Biochemist: The target is a Sphingomonadales ribosome-associated heat shock protein implicated in recycling the 50S subunit.

Its sequence: MRLDRLLVYLRLARTRSRACAFIEEGHIRLNGRHVRRAKEEIGIGDILVLPWGDGVRIIEILSLPDRRGPPGMARSHYRELDRSAQSAIAPNQTDD

The starting antibody Fv: VH: QVQLQESGPGLVKPSQTLSLTCTVSAYTNDPLVDWNWIRQHPGKGLEWIGYIDDKGNTNYNPSLKSRVTISRDTSKNQFSLKLSSVTAADTAVYYCARRWLFSHFDSWGQGTTLTVSS VL: DIQMTQSPSSLSASVGDRVTITCRASQNIGRFLAWYQQKPGKVPKPLIYSASYLESGVPSRFSGSGSGTDFTLTISSLQPEDVATYFCHQARYLPLTFGAGTKLELK

The predicted pose of the binder on its target:
């Protein structure tokens, strides 16, 4: 699935034009690599590191959305990771 | 391009506290970056000690957590390692390194050798 | 902790040979694997990150592949300057862990 569409469907960008601009700024990381292309391919299990406000968001893709749904549905497609909460056995930790 | 340089004593006695400082050419509070200490034992390879992030939060290897403190002085472009109660097992080359979050160590210092000897 | 198992622990090869070094993670680490080259008396140098992406300035004879648990570093045509120890590193989970290294020598 394209990164620009994914950001819109997950409600991490309001429009595809804004998603493209965000990606092309060049501060997003996909699986530890720097990405700049809006058409970058995203799959289940991928991890995105996104600049967000004065910090970062770290999200793991759990499923691929087929539309821009309500906020609760959007959040069901990913899990947020904490850089300080790590375990070799429990890779899927949700911050509340 | 960031440059890192370790400084500290080459020899420390058992039970003392090792204190090392890393000076960074361009210290940034980038939220995508953390600042790390790594050591290399003569017979064991590389071991991650811990990091300090852009907000001053630390994470330590559980194997060393009780003896490790990492701190920073951003006004001097520095971060530091203290390792308490050293033994001969702590003899190693100590490196400081920059890491991109969930990525690799892209910049390393030259390393400084620490010997623990009575 | 995630154990990183490198194979072989050492090897000898001739100039021009294709060299393959493997790294296996004890658990799925996705693509969060890096490779480092350490020449004698030198600091580790990054070669590859995100399993397959070359660090800037790394010769194109180096390549990486794999995801999940099984990863490979390949040197397509060994050069004399490639004599080094090669380490893998997983970046998915804390504590960050390294393989024990693969020592590469010329025949």
């Amino acid at each position: 699935m394209r990164l620009d569409r994914l950001l819109v469907y997950l409600r991490l960008a309001r429009t595809r034009s804004r998603a493209c601009a965000f990606i092309e700024e060049g501060h997003i990381r996909l699986n530890g690599r720097h990405v700049r292309r809006a058409k970058e391919e995203i799959g289940i299990g991928d991890i995105l590191v996104l600049p967000w406000g004065d910090g970062v968001r770290i999200i793991e893709i759990l499923s691929l959305p087929d539309r821009r749904g309500p906020p609760g549905m959007a959040r069901s497609h990913y899990r947020e990771l904490d850089r300080s909460a790590q375990s070799a056995i429990a890779p899927n930790q949700t911050d509340d | 391009q960031v440059q890192l340089q370790e400084s500290g004593p080459g020899l420390v006695k058992p039970s003392q506290t090792l204190s090392l400082t890393c000076t960074v050419s361009a210290y940034t509070n980038d939220p995508l970056v953390d600042w790390n200490w790594i050591r290399q034992h003569p017979g064991k390879g590389l071991e991650w000690i811990g990091y300090i992030d852009d907000k001053g939060n630390t994470n330590y290897n559980p194997s060393l957590k009780s003896r490790v403190t990492i701190s920073r002085d951003t006004s001097k472009n520095q971060f530091s390692l203290k390792l308490s109660s050293v033994t001969a097992a702590d003899t190693a080359v100590y490196y400081c390194a920059r890491r991109w979050l969930f990525s690799h160590f892209d910049s390393w210092g030259q390393g400084t050798t620490l010997t623990v000897s009575s | 902790d995630i154990q990183m198992t490198q194979s072989p622990s050492s090897l000898s090869a001739s100039v021009g040979d294709r060299v393959t070094i493997t790294c296996r993670a004890s658990q799925n680490i996705g693509r969060f694997l890096a490779w480092y080259q350490q020449k004698p008396g030198k600091v580790p140098k990054p070669l590859i990150y995100s399993a397959s992406y070359l660090e800037s300035g790394v010769p194109s004879r180096f390549s990486g592949s794999g995801s999940g648990t099984d990863f490979t570093l390949t040197i397509s045509s060994l050069q004399p300057e490639d004599v080094a120890t090669y380490f893998c590193h997983q970046a998915r989970y804390l504590p960050l862990t390294f393989g024990a290294g693969t020592k590469l020598e010329l025949k």

Structural biologist: All the structures and binding outcomes here are computed predictions, not measurements.

Biochemist: Numbering each chain sequentially, with H: for heavy, L: for light and target residues unprefixed, what does L:R92G/L:Y93W/L:L94V do?

Structural biologist: Computed binding goes down. In CDR-L3, L:R92 lies against I47 and forms a salt bridge with E60; glycine does neither. That may explain the drop, though L:W93 and L:V94 also switch partners, to A85 and S84.

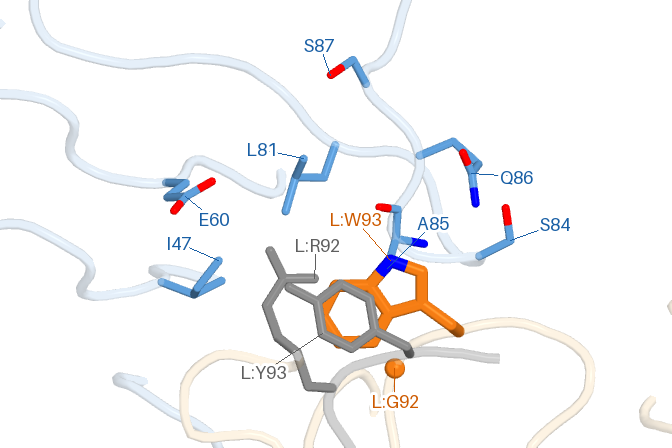
L:R92G/L:Y93W near I47, E60 and A85, with old side chains gray, new ones orange and target residues blue. Throughout, dashed lines are the polar contacts of just the one model drawn; the description keeps to bonds found in a majority of the models.

Biochemist: What about H:D53E/L:F32M/L:Y53S?

Structural biologist: Computed binding is about level, so the starting design stays. H:E53 retains the salt bridge to R83, and L:M32 still meets N31 and I47. The L:Y53 hydrogen bond to R33 and the H:D54 bridge to R83 disappear, while H:L32 gains contact with R29.

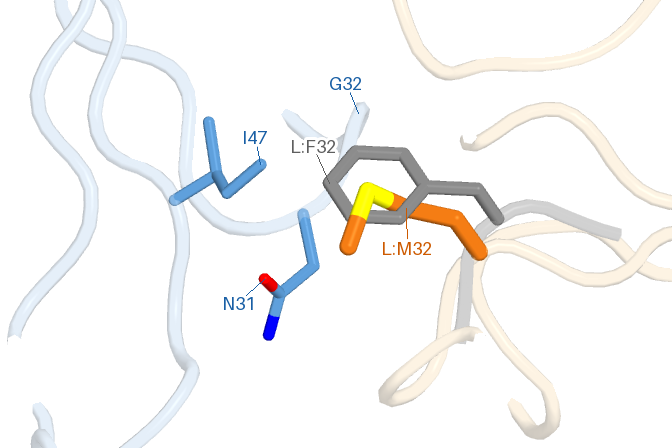
L:F32M beside N31, G32 and I47.

Biochemist: And H:D54E/L:R92Y/L:Y93K?

Structural biologist: This mutant is computed to be unfavorable. H:E54 still pairs with R83, and L:Y92 covers I47 but has no charge to offer E60. L:K93 gives up the tyrosine's packing against S87 and A88. Either loss could matter.

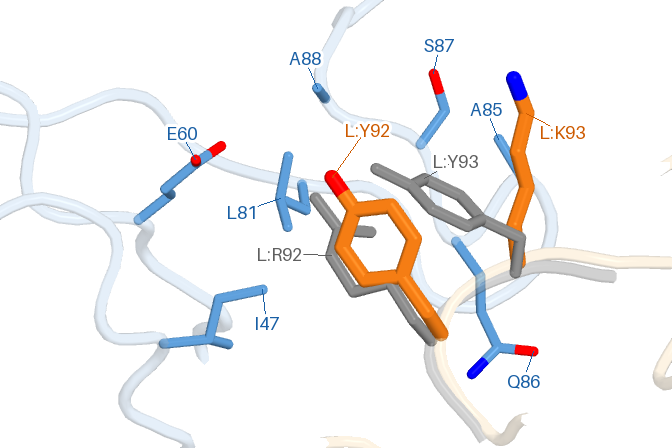
L:R92Y/L:Y93K near I47, E60, S87 and A88.

Biochemist: How does H:K55L/L:F32L fare?

Structural biologist: Computed binding goes up, making this the best design so far. In CDR-H2, a lysine that hardly reached the target becomes a leucine resting against R83, plausibly a better neighbor for a positive residue. L:L32 keeps the N31 and I47 contacts, although H:P31 loses its own contacts. Neither substitution can be credited alone.

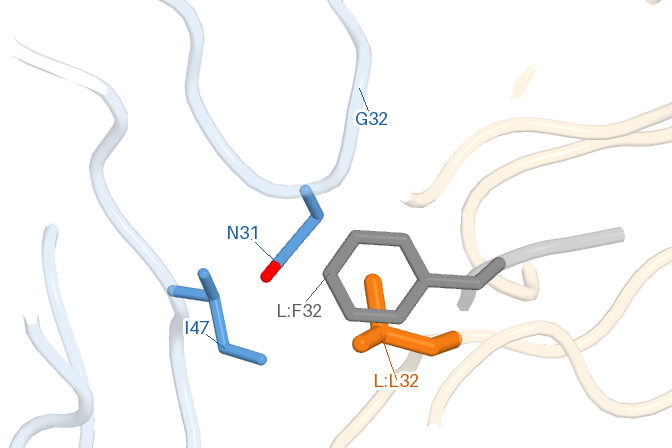
L:F32L beside N31, G32 and I47.

Biochemist: What happens on adding H:W100L/H:S103G/L:G30H?

Structural biologist: Computed binding falls steeply. Beforehand, H:W100 and H:S103 in CDR-H3 sit against R29 and G32, while L:G30 grazes G45. The mutant cannot be placed reliably, so its contacts offer no explanation.

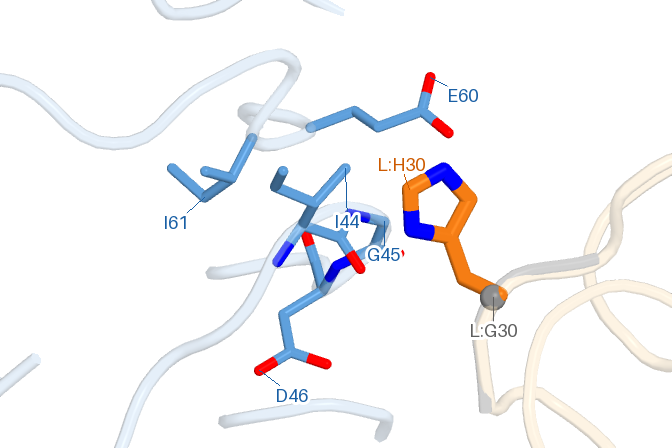
L:G30H near G45 and E60, with the mutant overlaid on the earlier pose.

Biochemist: And H:R99Y/H:F102S?

Structural biologist: It is computed to be strongly unfavorable. H:R99 normally hydrogen-bonds to Q86, and H:F102 nestles among I47, I58, L81 and Q86. A small, polar serine would presumably leave that largely hydrophobic patch uncovered, but the new arrangement is uncertain.

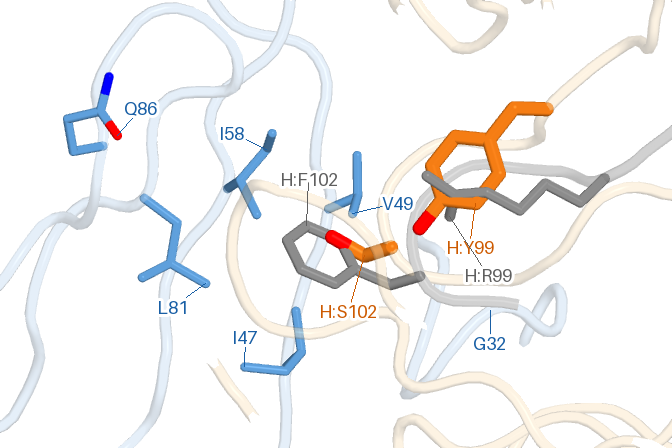
H:R99Y/H:F102S near I47, I58, L81 and Q86.

Biochemist: What does H:L101F/L:L32R/L:Y93G do?

Structural biologist: Computed binding drops sharply, with no dependable model of the complex. H:L101 and L:Y93 only brush the target beforehand, whereas L:L32 contacts N31 and I47. Extra bulk in CDR-H3 or a charge beside hydrophobic I47 might be responsible.

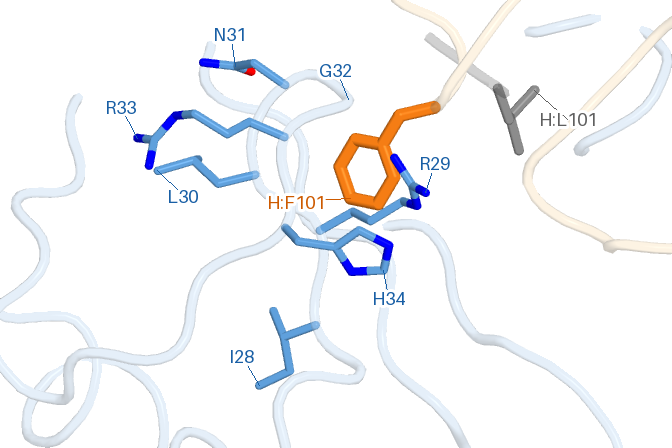
H:L101F near R29, N31 and G32, with the mutant overlaid on the earlier pose.

Biochemist: How about H:D54N/L:R92G?

Structural biologist: Computed binding goes down. Two salt bridges vanish, H:D54 to R83 and L:R92 to E60, along with that arginine's contacts to I47 and Q86. Neither neutral replacement engages the target consistently, suggesting that charge pairing matters.

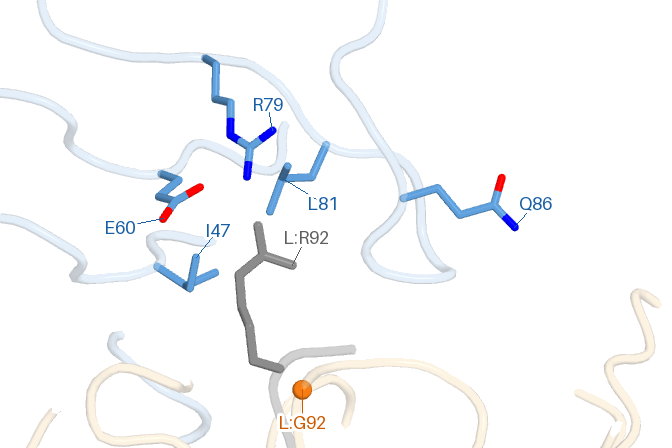
L:R92G near I47, E60, R79 and Q86.

Biochemist: And H:D53E/L:G30R?

Structural biologist: The pair is computed to be unfavorable. L:R30 reaches G45 and bridges to E60, but also approaches positive R79. H:E53 keeps its bridge to R83 while H:D54 again loses its own. Repulsion and that loss may outweigh the gains.

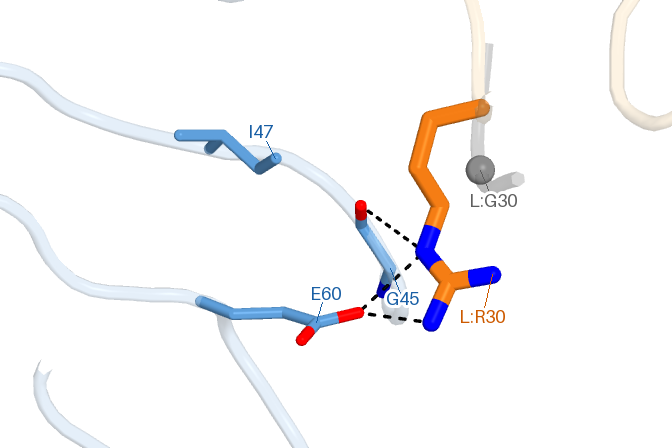
L:G30R beside G45, I47 and E60.

Biochemist: What is the effect of H:W100G/H:S103G?

Structural biologist: Computed binding goes far down, and the binder's placement becomes unreliable. The side chains that met R29 and G32 are both gone. Tryptophan offers arginine a broad aromatic face, so its loss may be costly; two glycines could also loosen the loop.

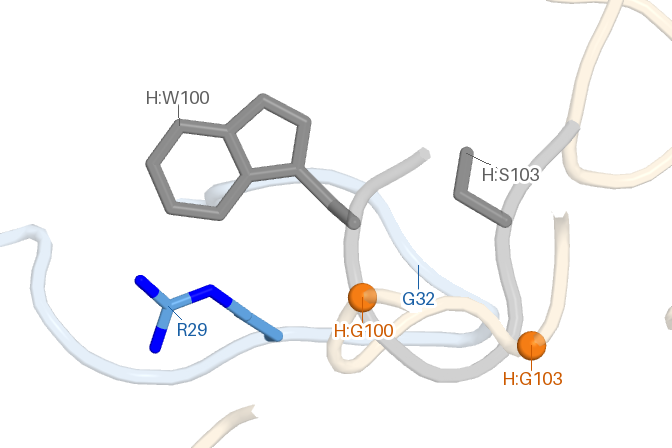
H:W100G/H:S103G near R29 and G32.

Biochemist: And H:L32A/H:Y51H/H:S103R?

Structural biologist: This is computed to be highly unfavorable, without a trustworthy bound structure. Alanine shortens the CDR-H1 leucine lying against V56 and R83, and arginine may be too large for serine's place beside G32. H:Y51 only skims R83 beforehand, but no substitution can be singled out.

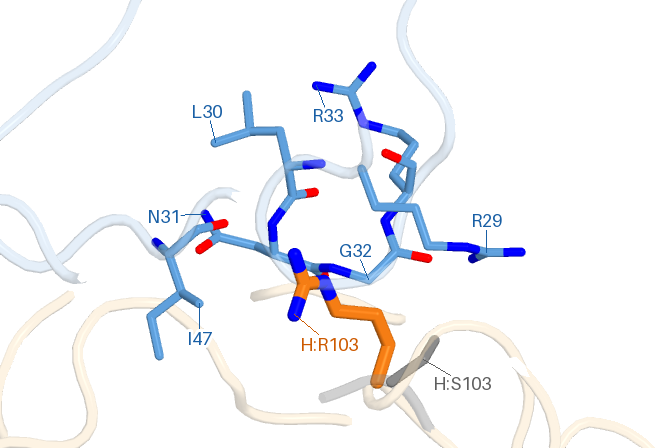
H:S103R near N31, G32 and R33, with the mutant overlaid on the earlier pose.

Biochemist: What comes of H:D30E/H:D106E/L:G30H?

Structural biologist: Computed binding goes up, and all three are carried forward. In CDR-L1, histidine rests against G45, which glycine scarcely reached. Neither heavy-chain position contacts the target steadily, before or after. Elsewhere, H:W100 gains H34 and H:L32 takes over I58 from H:F102, so the benefit may be partly indirect.

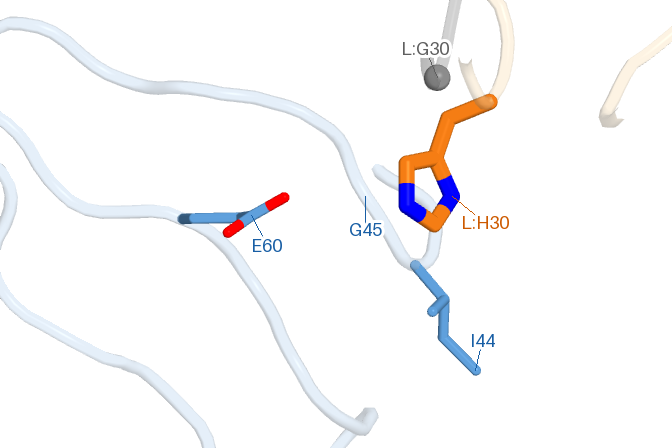
L:G30H beside I44, G45 and E60.

Biochemist: How does H:S103G/L:Y93N fare?

Structural biologist: It is computed to be favorable and becomes the best design so far. The substituted sites do not explain why: H:G103 loosens the contact with G32, and L:N93 trades packing against A90 and P91 for glancing contact with Q86 and I89. New hydrogen bonds, H:E30 to H34 and L:S50 to N31, may compensate. Since H:G103 is tolerated here, its earlier steep losses more likely involve replacing H:W100.

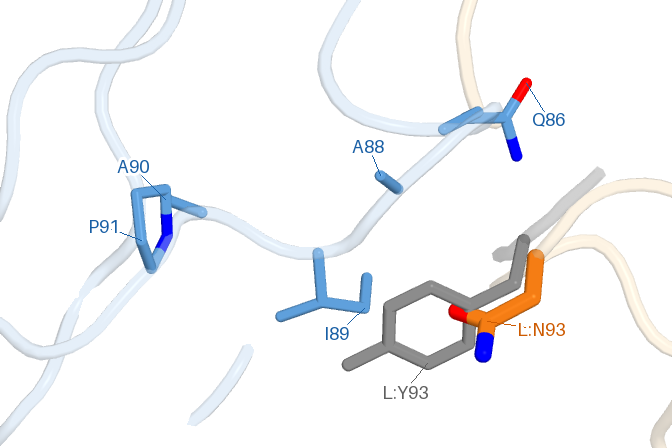
L:Y93N near Q86, I89, A90 and P91.

Biochemist: What about H:G103T/L:H30Y/L:Y53H?

Structural biologist: Computed binding goes down sharply, and the binder shifts on the target. L:Y30 meets R79 instead of G45, H:T103 grazes I47 instead of N31 and G32, and L:H53 hydrogen-bonds to D46. Meanwhile, H:E30 and H:W100 both lose H34. The larger threonine and tyrosine may displace the binder.

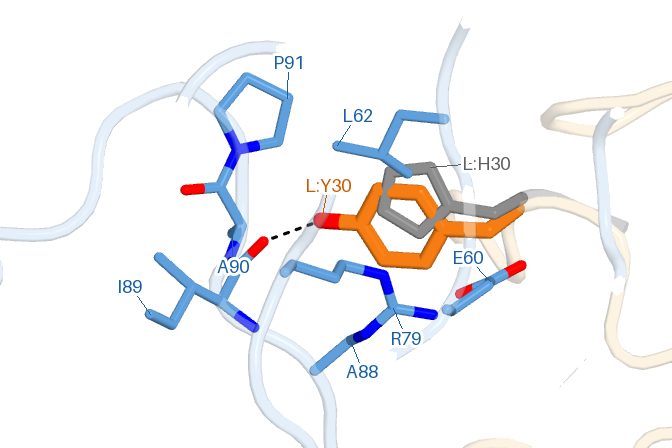
L:H30Y near E60, L62 and R79, with the earlier binder overlaid on the new pose.

Biochemist: And H:L55K/H:E106D?

Structural biologist: These reversions are computed to be unfavorable. H:K55 touches R83 as leucine does, but brings a like charge close to it. Repulsion plausibly outweighs the new salt bridge from H:D106 to R33, though H:P31 also loses V56 and L:L94 loses a backbone hydrogen bond to Q86.

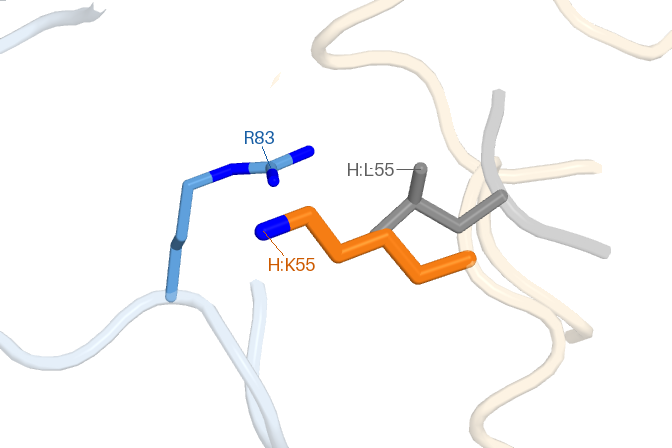
H:L55K beside R83.

Biochemist: Which design is best overall?

Structural biologist: The one carrying H:D30E/H:K55L/H:S103G/H:D106E/L:G30H/L:F32L/L:Y93N. Its computed binding is far above the starting design's, and its interface is predicted with confidence.

Its sequence: VH: QVQLQESGPGLVKPSQTLSLTCTVSAYTNEPLVDWNWIRQHPGKGLEWIGYIDDLGNTNYNPSLKSRVTISRDTSKNQFSLKLSSVTAADTAVYYCARRWLFGHFESWGQGTTLTVSS VL: DIQMTQSPSSLSASVGDRVTITCRASQNIHRLLAWYQQKPGKVPKPLIYSASYLESGVPSRFSGSGSGTDFTLTISSLQPEDVATYFCHQARNLPLTFGAGTKLELK

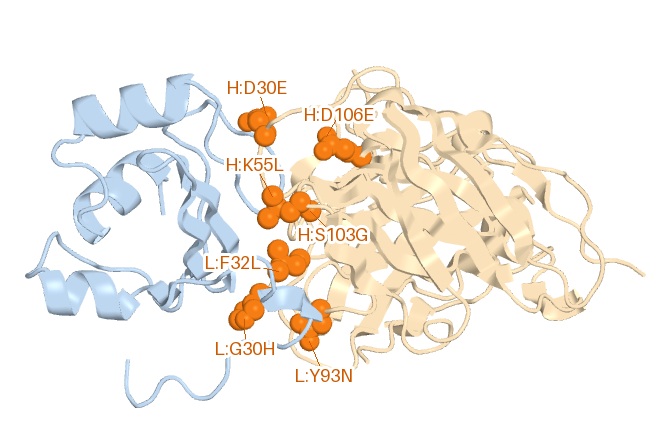
The final complex, with the target pale blue, the binder pale orange and side chains that differ from the start as orange spheres.

Biochemist: So what does this target want from a binder?

Structural biologist: The predictions favor hydrophobic contacts supported by complementary charges, although every mutant combines substitutions, so individual roles are inferred. They favor aromatic H:W100 against R29 and H34, aromatic H:F102 against I47 and L81, and aliphatic H:L32 against V49 and I58. R83 appears best served by acidic H:D53 and H:D54 with nonpolar H:L55 alongside, and E60 by positive L:R92. Q86 takes hydrogen bonds from H:R99 and the CDR-L3 backbone. Histidine seems to suit L:30, a hydrophobic side chain L:32, and glycine or serine H:103.

The predictions argue against stripping CDR-H3 of those aromatic side chains, enlarging H:103, giving up the bridge to E60, or adding positive charge beside R79 or R83.